# Shaping a nanobody against an HTH XrE protein

The starting design is a 114-residue nanobody that sets all three CDR loops against a largely helical patch of its target, an HTH XrE protein.

Target sequence: MRFGGEILSIRHYREQSKLLQVDLAKKLDVDQGTISNWERGVTKPYKKYIRKMTRIFGCTEDELLADAPPDQAQ

Starting nanobody: QVQLVESGGGLVQAGGSLRLSCAASGSIGIIFRRGWYRQAPGKQRELVAAINILGNKKYADSVKGRFTLSRDNAKNTVYLQMNSLKPEDTAVYYCNVDDFTDYWGQGTQVTVSS

Structure prediction before any mutation:
Amino acid sequence: MRFGGEILSIRHYREQSKLLQVDLAKKLDVDQGTISNWERGVTKPYKKYIRKMTRIFGCTEDELLADAPPDQAQ
Amino acid sequence: QVQLVESGGGLVQAGGSLRLSCAASGSIGIIFRRGWYRQAPGKQRELVAAINILGNKKYADSVKGRFTLSRDNAKNTVYLQMNSLKPEDTAVYYCNVDDFTDYWGQGTQVTVSS
């Protein structure tokens, strides 16, 4: 079972990178609330932001948009 | 804009060691990946070692166990410690930084004599 739709791997990768939500928001030129909404599953990032985040984190689109990595969510 | 300053290249005998440095300066934001590439005469530029924002390191098979990538975030600098050098390591070594734009250093020559 995935660990809820409210936690996307975006939060995992951001925290592993030691970035605050505001740091990622500045790099992507979006509001901090936009990052929060993506991480909580309230809104879905546009494709251009998905591409940018996969490049930032060195992961695949599927990895980025997973609910949470099962081995990291415990 | 990011500026890269490379140093540490030179001539060394086989079995010797060199340490390359690459300092980044300028409009430094979030750097996603940084590392070293090399290009020998007549060959394609190839990855030597890189570290991404998650801290994961990747090395070319030909250098594993001999080269060590490290970073000093306070100085915005990465280092490549090259031990047990072989003539096959002879190349121009380029520092690279990725922050949505690929930045390259000018290159530093490493020559390993037999």

Every structure and outcome here is a computational prediction, untested by experiment. Numbering runs sequentially along each chain and follows no antibody scheme. Residues belong to the binder unless marked as the target's.

In CDR1, Ile30 rests on target Leu19, Asp23 and Lys27, and Phe32 on target Lys27, Arg55 and Ile56. In CDR2, Ile53 and Leu54 cover the area around target Ser17 and Phe57. CDR3 reaches target Arg55 through Asp98 and Phe100. Each round mutates the parent, meaning the best design so far.

## Round 1: Ile30→Arg + Leu54→Phe + Asp98→Asn + Phe100→Ser

Ile30 and Phe100 both touch target Lys27, Leu54 lies against target Phe57, and Asp98 forms a salt bridge with target Arg55. The variant is predicted to associate far less readily than the parent. It cannot be placed reliably, and no single mutation can be blamed.

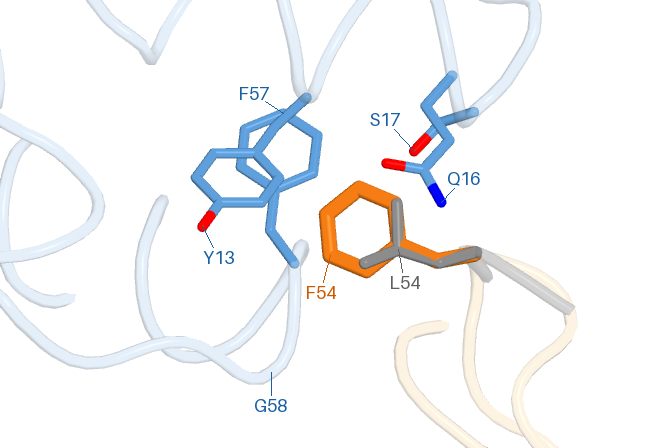
Leu54→Phe overlaid on the parent's pose near target Tyr13, Gln16, Ser17 and Phe57, with the old side chain gray, the new one orange and target residues blue. The close-ups each come from a single predicted structure, whose polar contacts are dashed; the text counts only contacts that most of the models share.

## Round 2: Leu54→Ser

Leu54 nestles among target Tyr13, Gln16, Ser17 and Phe57. Due to Leu54→Ser, the modelled interaction is undermined. The new pose is uncertain, but a small polar serine probably cannot cover the surface that leucine buries.

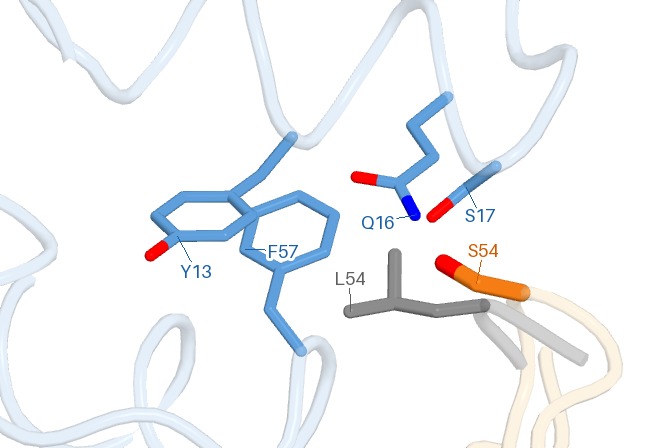
Leu54→Ser overlaid on the parent's pose, with target Tyr13, Gln16, Ser17 and Phe57.

## Round 3: Asp99→Ser

Asp99, in CDR3, only grazes target Lys27. Here is what serine does to this binder: it greatly raises predicted affinity, and the variant becomes the parent.

Ser99 makes a backbone hydrogen bond with target Lys27, and the pose shifts. Phe32 gains target Leu19, and Asn52 hydrogen-bonds to the backbone of target Ile56 and Phe57. In exchange, Ile30 leaves target Lys27, Asp98 loses target Arg55, and Phe100 loses target Lys52. The benefit probably comes from this wider reseating.

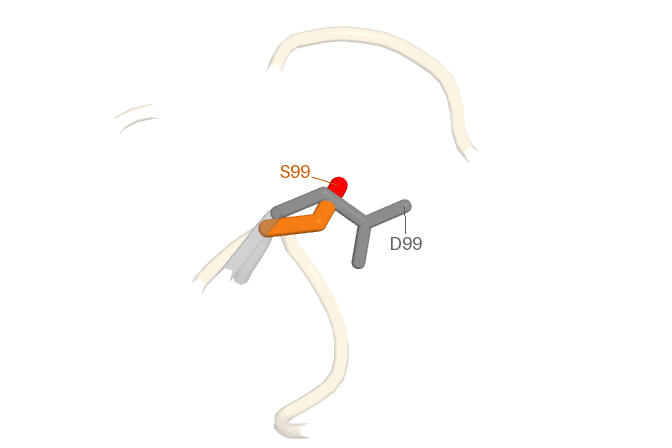
Asp99→Ser, with the old binder overlaid on the new pose.

## Round 4: Phe32→Leu

Phe32 now lies against target Leu19, Lys27 and Ile56. Phe32→Leu yields a binder expected to grip the target far less firmly than the parent. No dependable pose emerges. Since leucine is also hydrophobic, the ring's size and flat shape seem to matter.

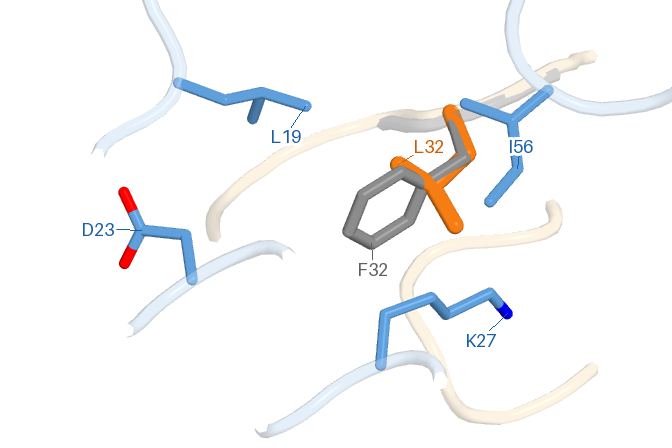
Phe32→Leu overlaid on the parent's pose, with target Leu19, Asp23, Lys27 and Ile56.

## Round 5: Asp102→Glu

Asp102, in CDR3, has no lasting contact with the target. Computed binding for Asp102→Glu is essentially unaltered, so the parent stays. The longer acid just brushes target Arg55, apparently too lightly to help.

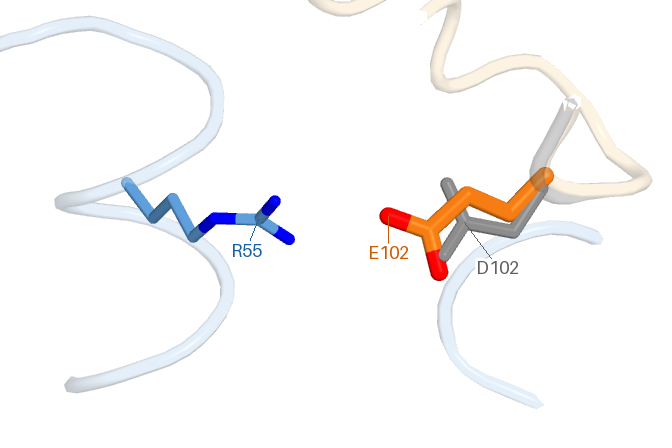
Asp102→Glu, with target Arg55.

## Round 6: Arg34→Met

Arg34, in CDR1, also lacks a steady partner on the target. The methionine variant is predicted to be roughly affinity-preserving and is not carried forward. Met34 finds no partner either, which may be why losing the charge matters little.

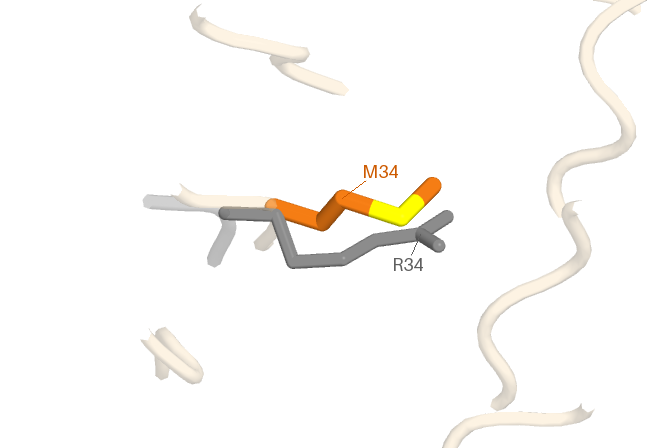
Arg34→Met, with no target residue near enough to draw.

## Round 7: Asp98→Tyr

In the current parent, Asp98 forms a salt bridge with target Lys27. The tyrosine variant is predicted to associate far less readily. Its placement is unresolved, but a bulky neutral ring cannot keep the charge pair and may crowd the loop.

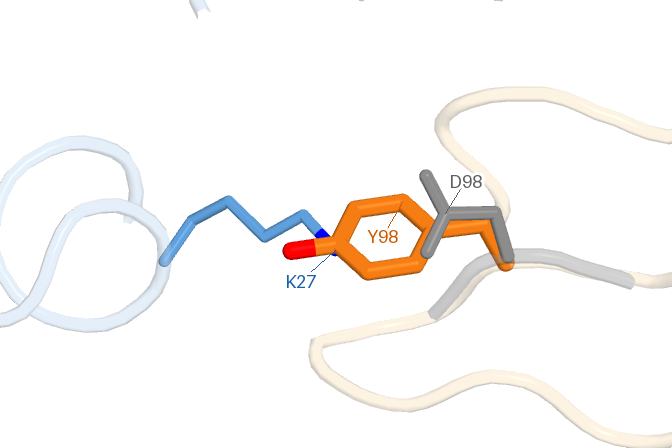
Asp98→Tyr overlaid on the parent's pose, with target Lys27.

## Round 8: Asn52→His + Asp98→Asn + Ser99→Thr + Phe100→Tyr

Asn52 bonds to the backbone of target Ile56 and Phe57, while the three CDR3 residues gather around target Lys27. Due to these mutations, the computed interaction is severely undermined. No trustworthy pose shows why. Substitutions that look conservative can still be costly as a set.

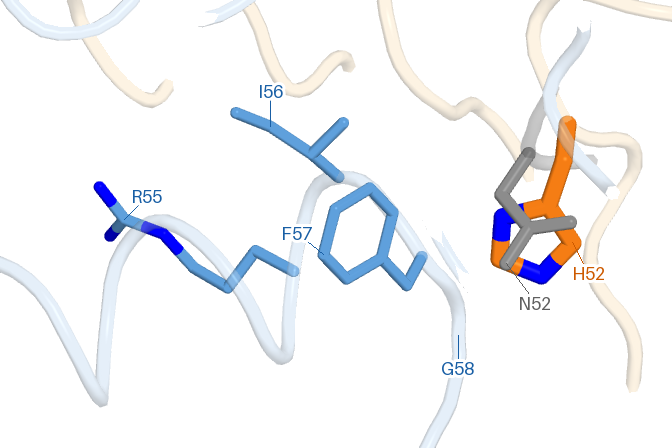
Asn52→His, with target Arg55, Ile56, Phe57 and Gly58.

## Round 9: Phe32→Asp + Leu54→Lys + Ser99→Gln + Phe100→Tyr

Phe32 and Ser99 meet target Lys27, Leu54 touches target Gln16, Ser17 and Phe57, and Phe100 lies along target Asp23, Lys26 and Lys27. This combination sharply lowers predicted affinity. The geometry is uncertain, though placing charges at two hydrophobic contacts is a plausible cause.

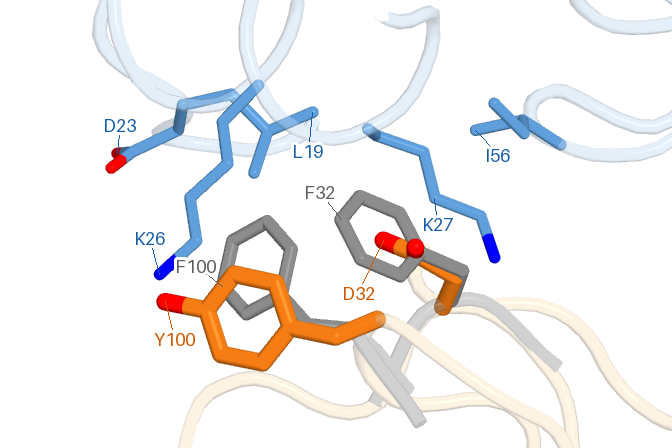
Phe100→Tyr and Phe32→Asp overlaid on the parent's pose, with target Leu19, Asp23, Lys26, Lys27 and Ile56.

## Round 10: Phe32→Pro + Leu54→Gln + Ser99→Asn + Phe100→Trp

The same positions change, three beside target Lys27 and one beside target Phe57. They yield a binder modelled to grip far less firmly than the parent. It has no convincing pose. Losing the Phe32 ring and the Leu54 side chain could contribute, as the single mutations suggest, but neither is isolated here.

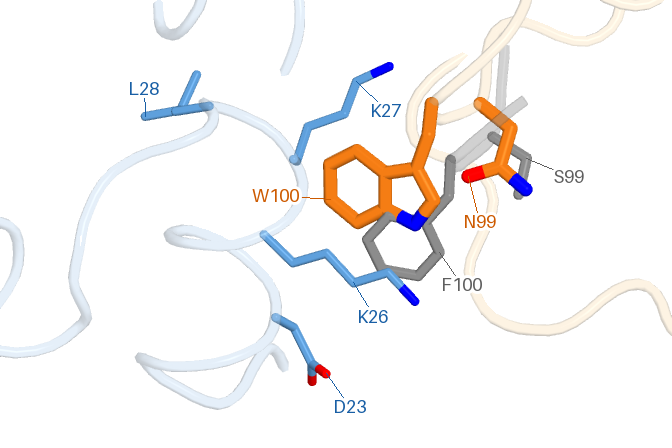
Phe100→Trp and Ser99→Asn overlaid on the parent's pose, with target Asp23, Lys26, Lys27 and Leu28.

## Round 11: Asn56→Arg + Lys57→Leu + Lys58→Glu + Asp102→Glu

Asn56, in CDR2, hydrogen-bonds to the backbone of target Phe57, while the other three residues make no regular contact. Computed for this set: tighter binding to the target. All four mutations pass into the new parent.

Arg56 leans on target Gly58 and bonds to its backbone, and the others still have no steady partner. The new contact or the altered charge distribution might help, but the credit cannot be divided.

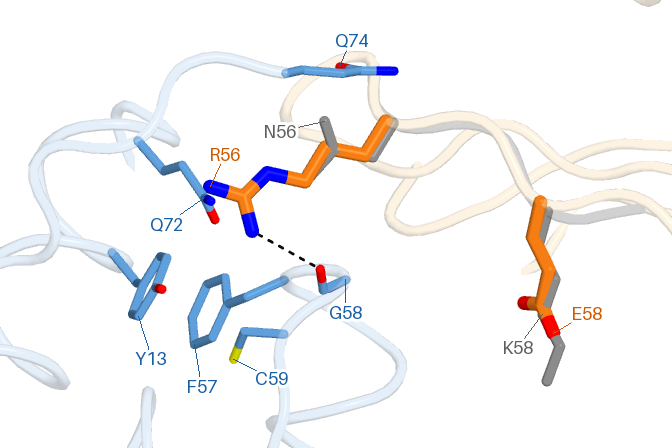
Asn56→Arg and Lys58→Glu, with target Tyr13, Phe57, Gly58 and Cys59 among the residues drawn.

## Round 12: Arg33→Asp + Asn52→Gln + Ile53→Leu + Phe100→Gln

Arg33 lies against target Arg55 despite their like charges. Asn52 bonds to the target backbone, Ile53 touches target Ser17, Leu19 and Ile56, and Phe100 covers target Asp23, Lys26 and Lys27. The variant is predicted to be strongly affinity-lowering.

Asp33 gains a salt bridge with target Arg55, and Gln100 bonds to the backbone of target Asp23 and Lys27. However, Gln52 loses the backbone bonds and Leu53 loses target Ile56. Attractive new polar contacts apparently fail to offset a poorer fit elsewhere.

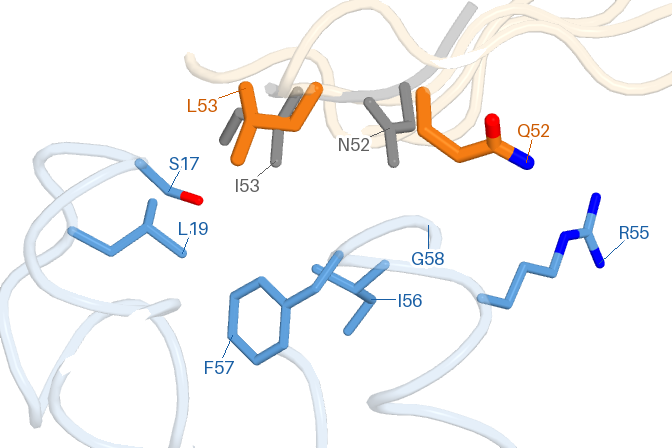
Ile53→Leu and Asn52→Gln, with target Ser17, Leu19 and Arg55 through Gly58.

## Round 13: Ile53→Trp

Ile53 fits among target Ser17, Leu19 and Ile56. Tryptophan yields a binder expected to hold the target much less firmly than the parent. Its contacts cannot be assigned with confidence, but the indole is probably too large for this space.

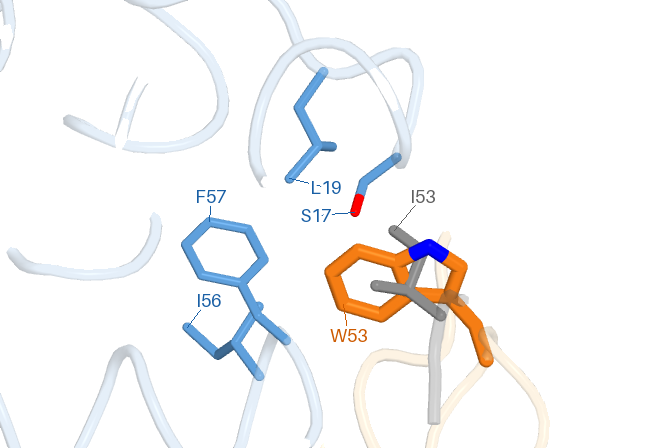
Ile53→Trp, with target Ser17, Leu19, Ile56 and Phe57.

## Round 14: Leu54→Met

Leu54 rests on target Gln16, Ser17 and Phe57. Computed binding for Leu54→Met is weaker. Methionine touches the same residues, so the contacts do not explain the loss. Branched leucine may simply fit more snugly than a flexible chain.

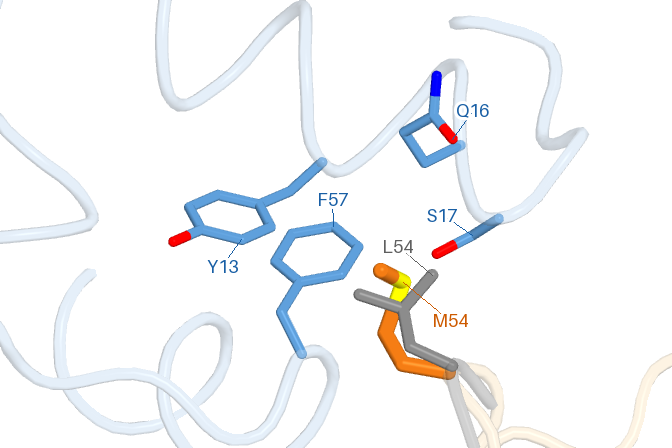
Leu54→Met, with target Tyr13, Gln16, Ser17 and Phe57.

## Round 15: Phe32→Arg + Leu54→Gln + Arg56→Met + Asp98→Glu

Phe32 and Leu54 cover target Leu19 and Phe57 respectively, Arg56 bonds to target Gly58, and Asp98 pairs with target Lys27. The variant is predicted to associate much less readily than the parent. No clear binding mode appears. Polar replacements at two hydrophobic contacts are likely contributors.

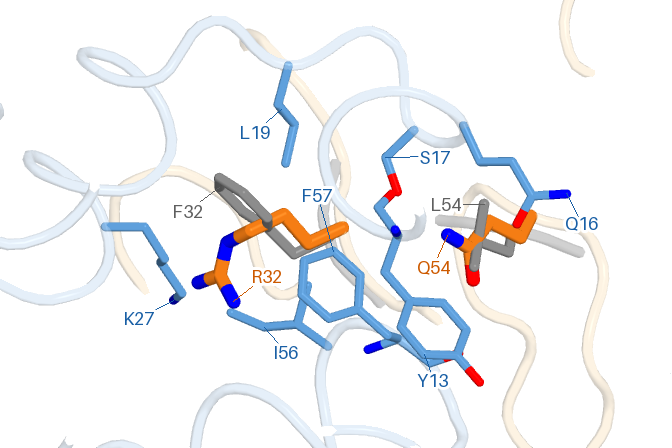
Phe32→Arg and Leu54→Gln overlaid on the parent's pose, with target Tyr13, Gln16, Ser17, Leu19, Lys27, Ile56 and Phe57.

## Round 16: Ile30→Leu + Leu54→Gly + Leu57→Phe + Ser99→Lys

Ile30 touches target Leu19 and Asp23, Leu54 sits by target Phe57, Leu57 has no stable contact, and Ser99 bonds to target Lys27. Due to these mutations, the modelled interaction is greatly undermined.

Leu30 and Lys99 keep the earlier contacts and binder Phe57 gains none, but Gly54 only skims target Ser17. Asn52 gains target Gly58 while losing its bond to target Ile56, and Phe100 leaves target Asp23. The missing side chain at position 54 is a reasonable suspect, though unproven.

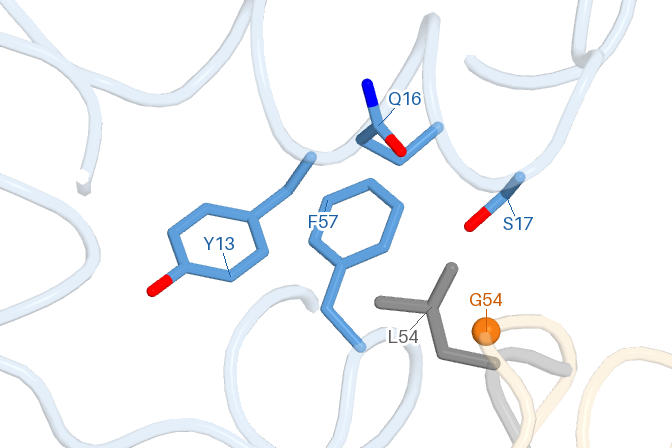
Leu54→Gly, with target Tyr13, Gln16, Ser17 and Phe57.

## Round 17: Asn52→Ser

Asn52 presses against target Ile56 and bonds to the backbone of target Ile56 and Phe57. Here is what serine does: it raises predicted affinity, giving a new parent.

Ser52 keeps the bond to target Phe57 and rests against that residue. Ile53 now touches it too and forms a backbone-to-backbone hydrogen bond with target Ile56, although Arg56 loses its bond to target Gly58. The smaller side chain probably lets CDR2 settle closer.

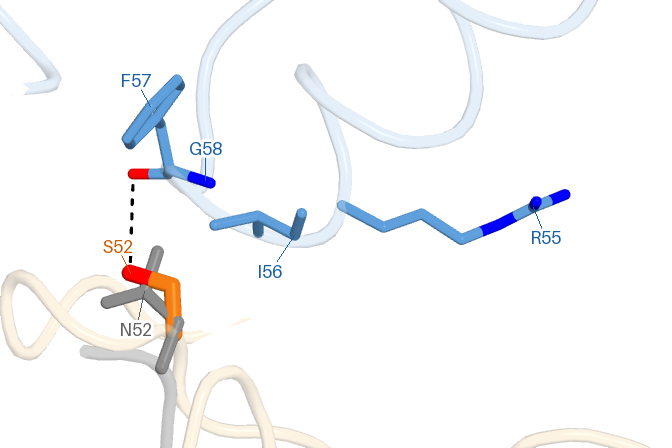
Asn52→Ser, with target Arg55, Ile56, Phe57 and Gly58.

## Round 18: Arg56→Asn

Arg56 still leans on target Gly58. Restoring the original asparagine is predicted to be about affinity-preserving, and the parent stays. Asn56 touches target Gly58 and bonds to the backbone of target Phe57 and Gly58. With Ser52 present, either residue seems adequate.

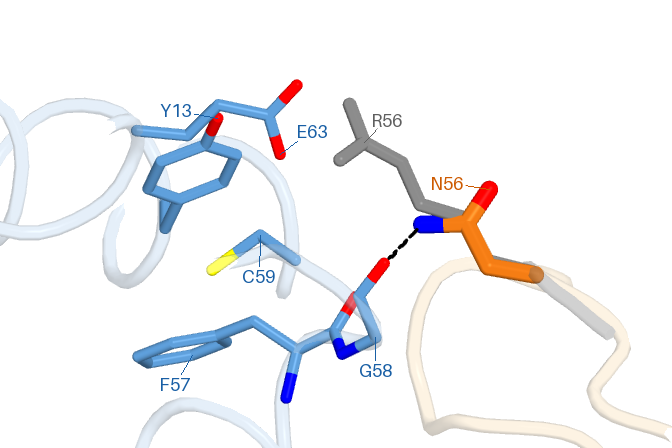
Arg56→Asn, with target Tyr13, Phe57, Gly58, Cys59 and Glu63.

## The final design

The best design is the round 17 variant, carrying Asn52→Ser + Asn56→Arg + Lys57→Leu + Lys58→Glu + Asp99→Ser + Asp102→Glu. Its predicted binding is far better than that of the starting design, and its interface is modelled with confidence.

Final nanobody: QVQLVESGGGLVQAGGSLRLSCAASGSIGIIFRRGWYRQAPGKQRELVAAISILGRLEYADSVKGRFTLSRDNAKNTVYLQMNSLKPEDTAVYYCNVDSFTEYWGQGTQVTVSS

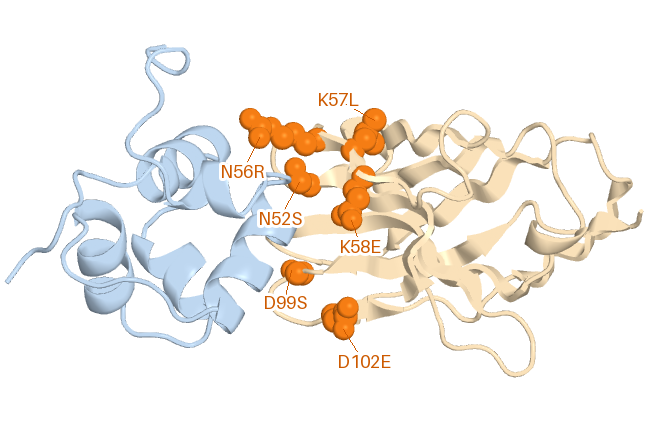
The whole final complex, with the target pale blue, the binder pale orange and side chains that differ from the start as orange spheres.

## What this target wants

The predictions favor closely fitted hydrophobic side chains over target Leu19, Ile56 and Phe57: a phenyl ring at binder position 32, isoleucine at 53 and leucine at 54. Shape appears to count, since other hydrophobic residues fare worse at each position.

Around target Lys27, they favor an acidic Asp98 for the salt bridge and a small, neutral Ser99. A small Ser52 likewise suits the approach of CDR2 to the target backbone. Ile30 and Phe100 add packing, though neither is mutated alone. Positions 34, 56 and 102 tolerate the single substitutions tried.

The predictions argue against shrinking Phe32 or Leu54, enlarging Ile53, or trading Asp98 for a bulky neutral ring. They also disfavor changing several of these central contacts at once, even when a new salt bridge results.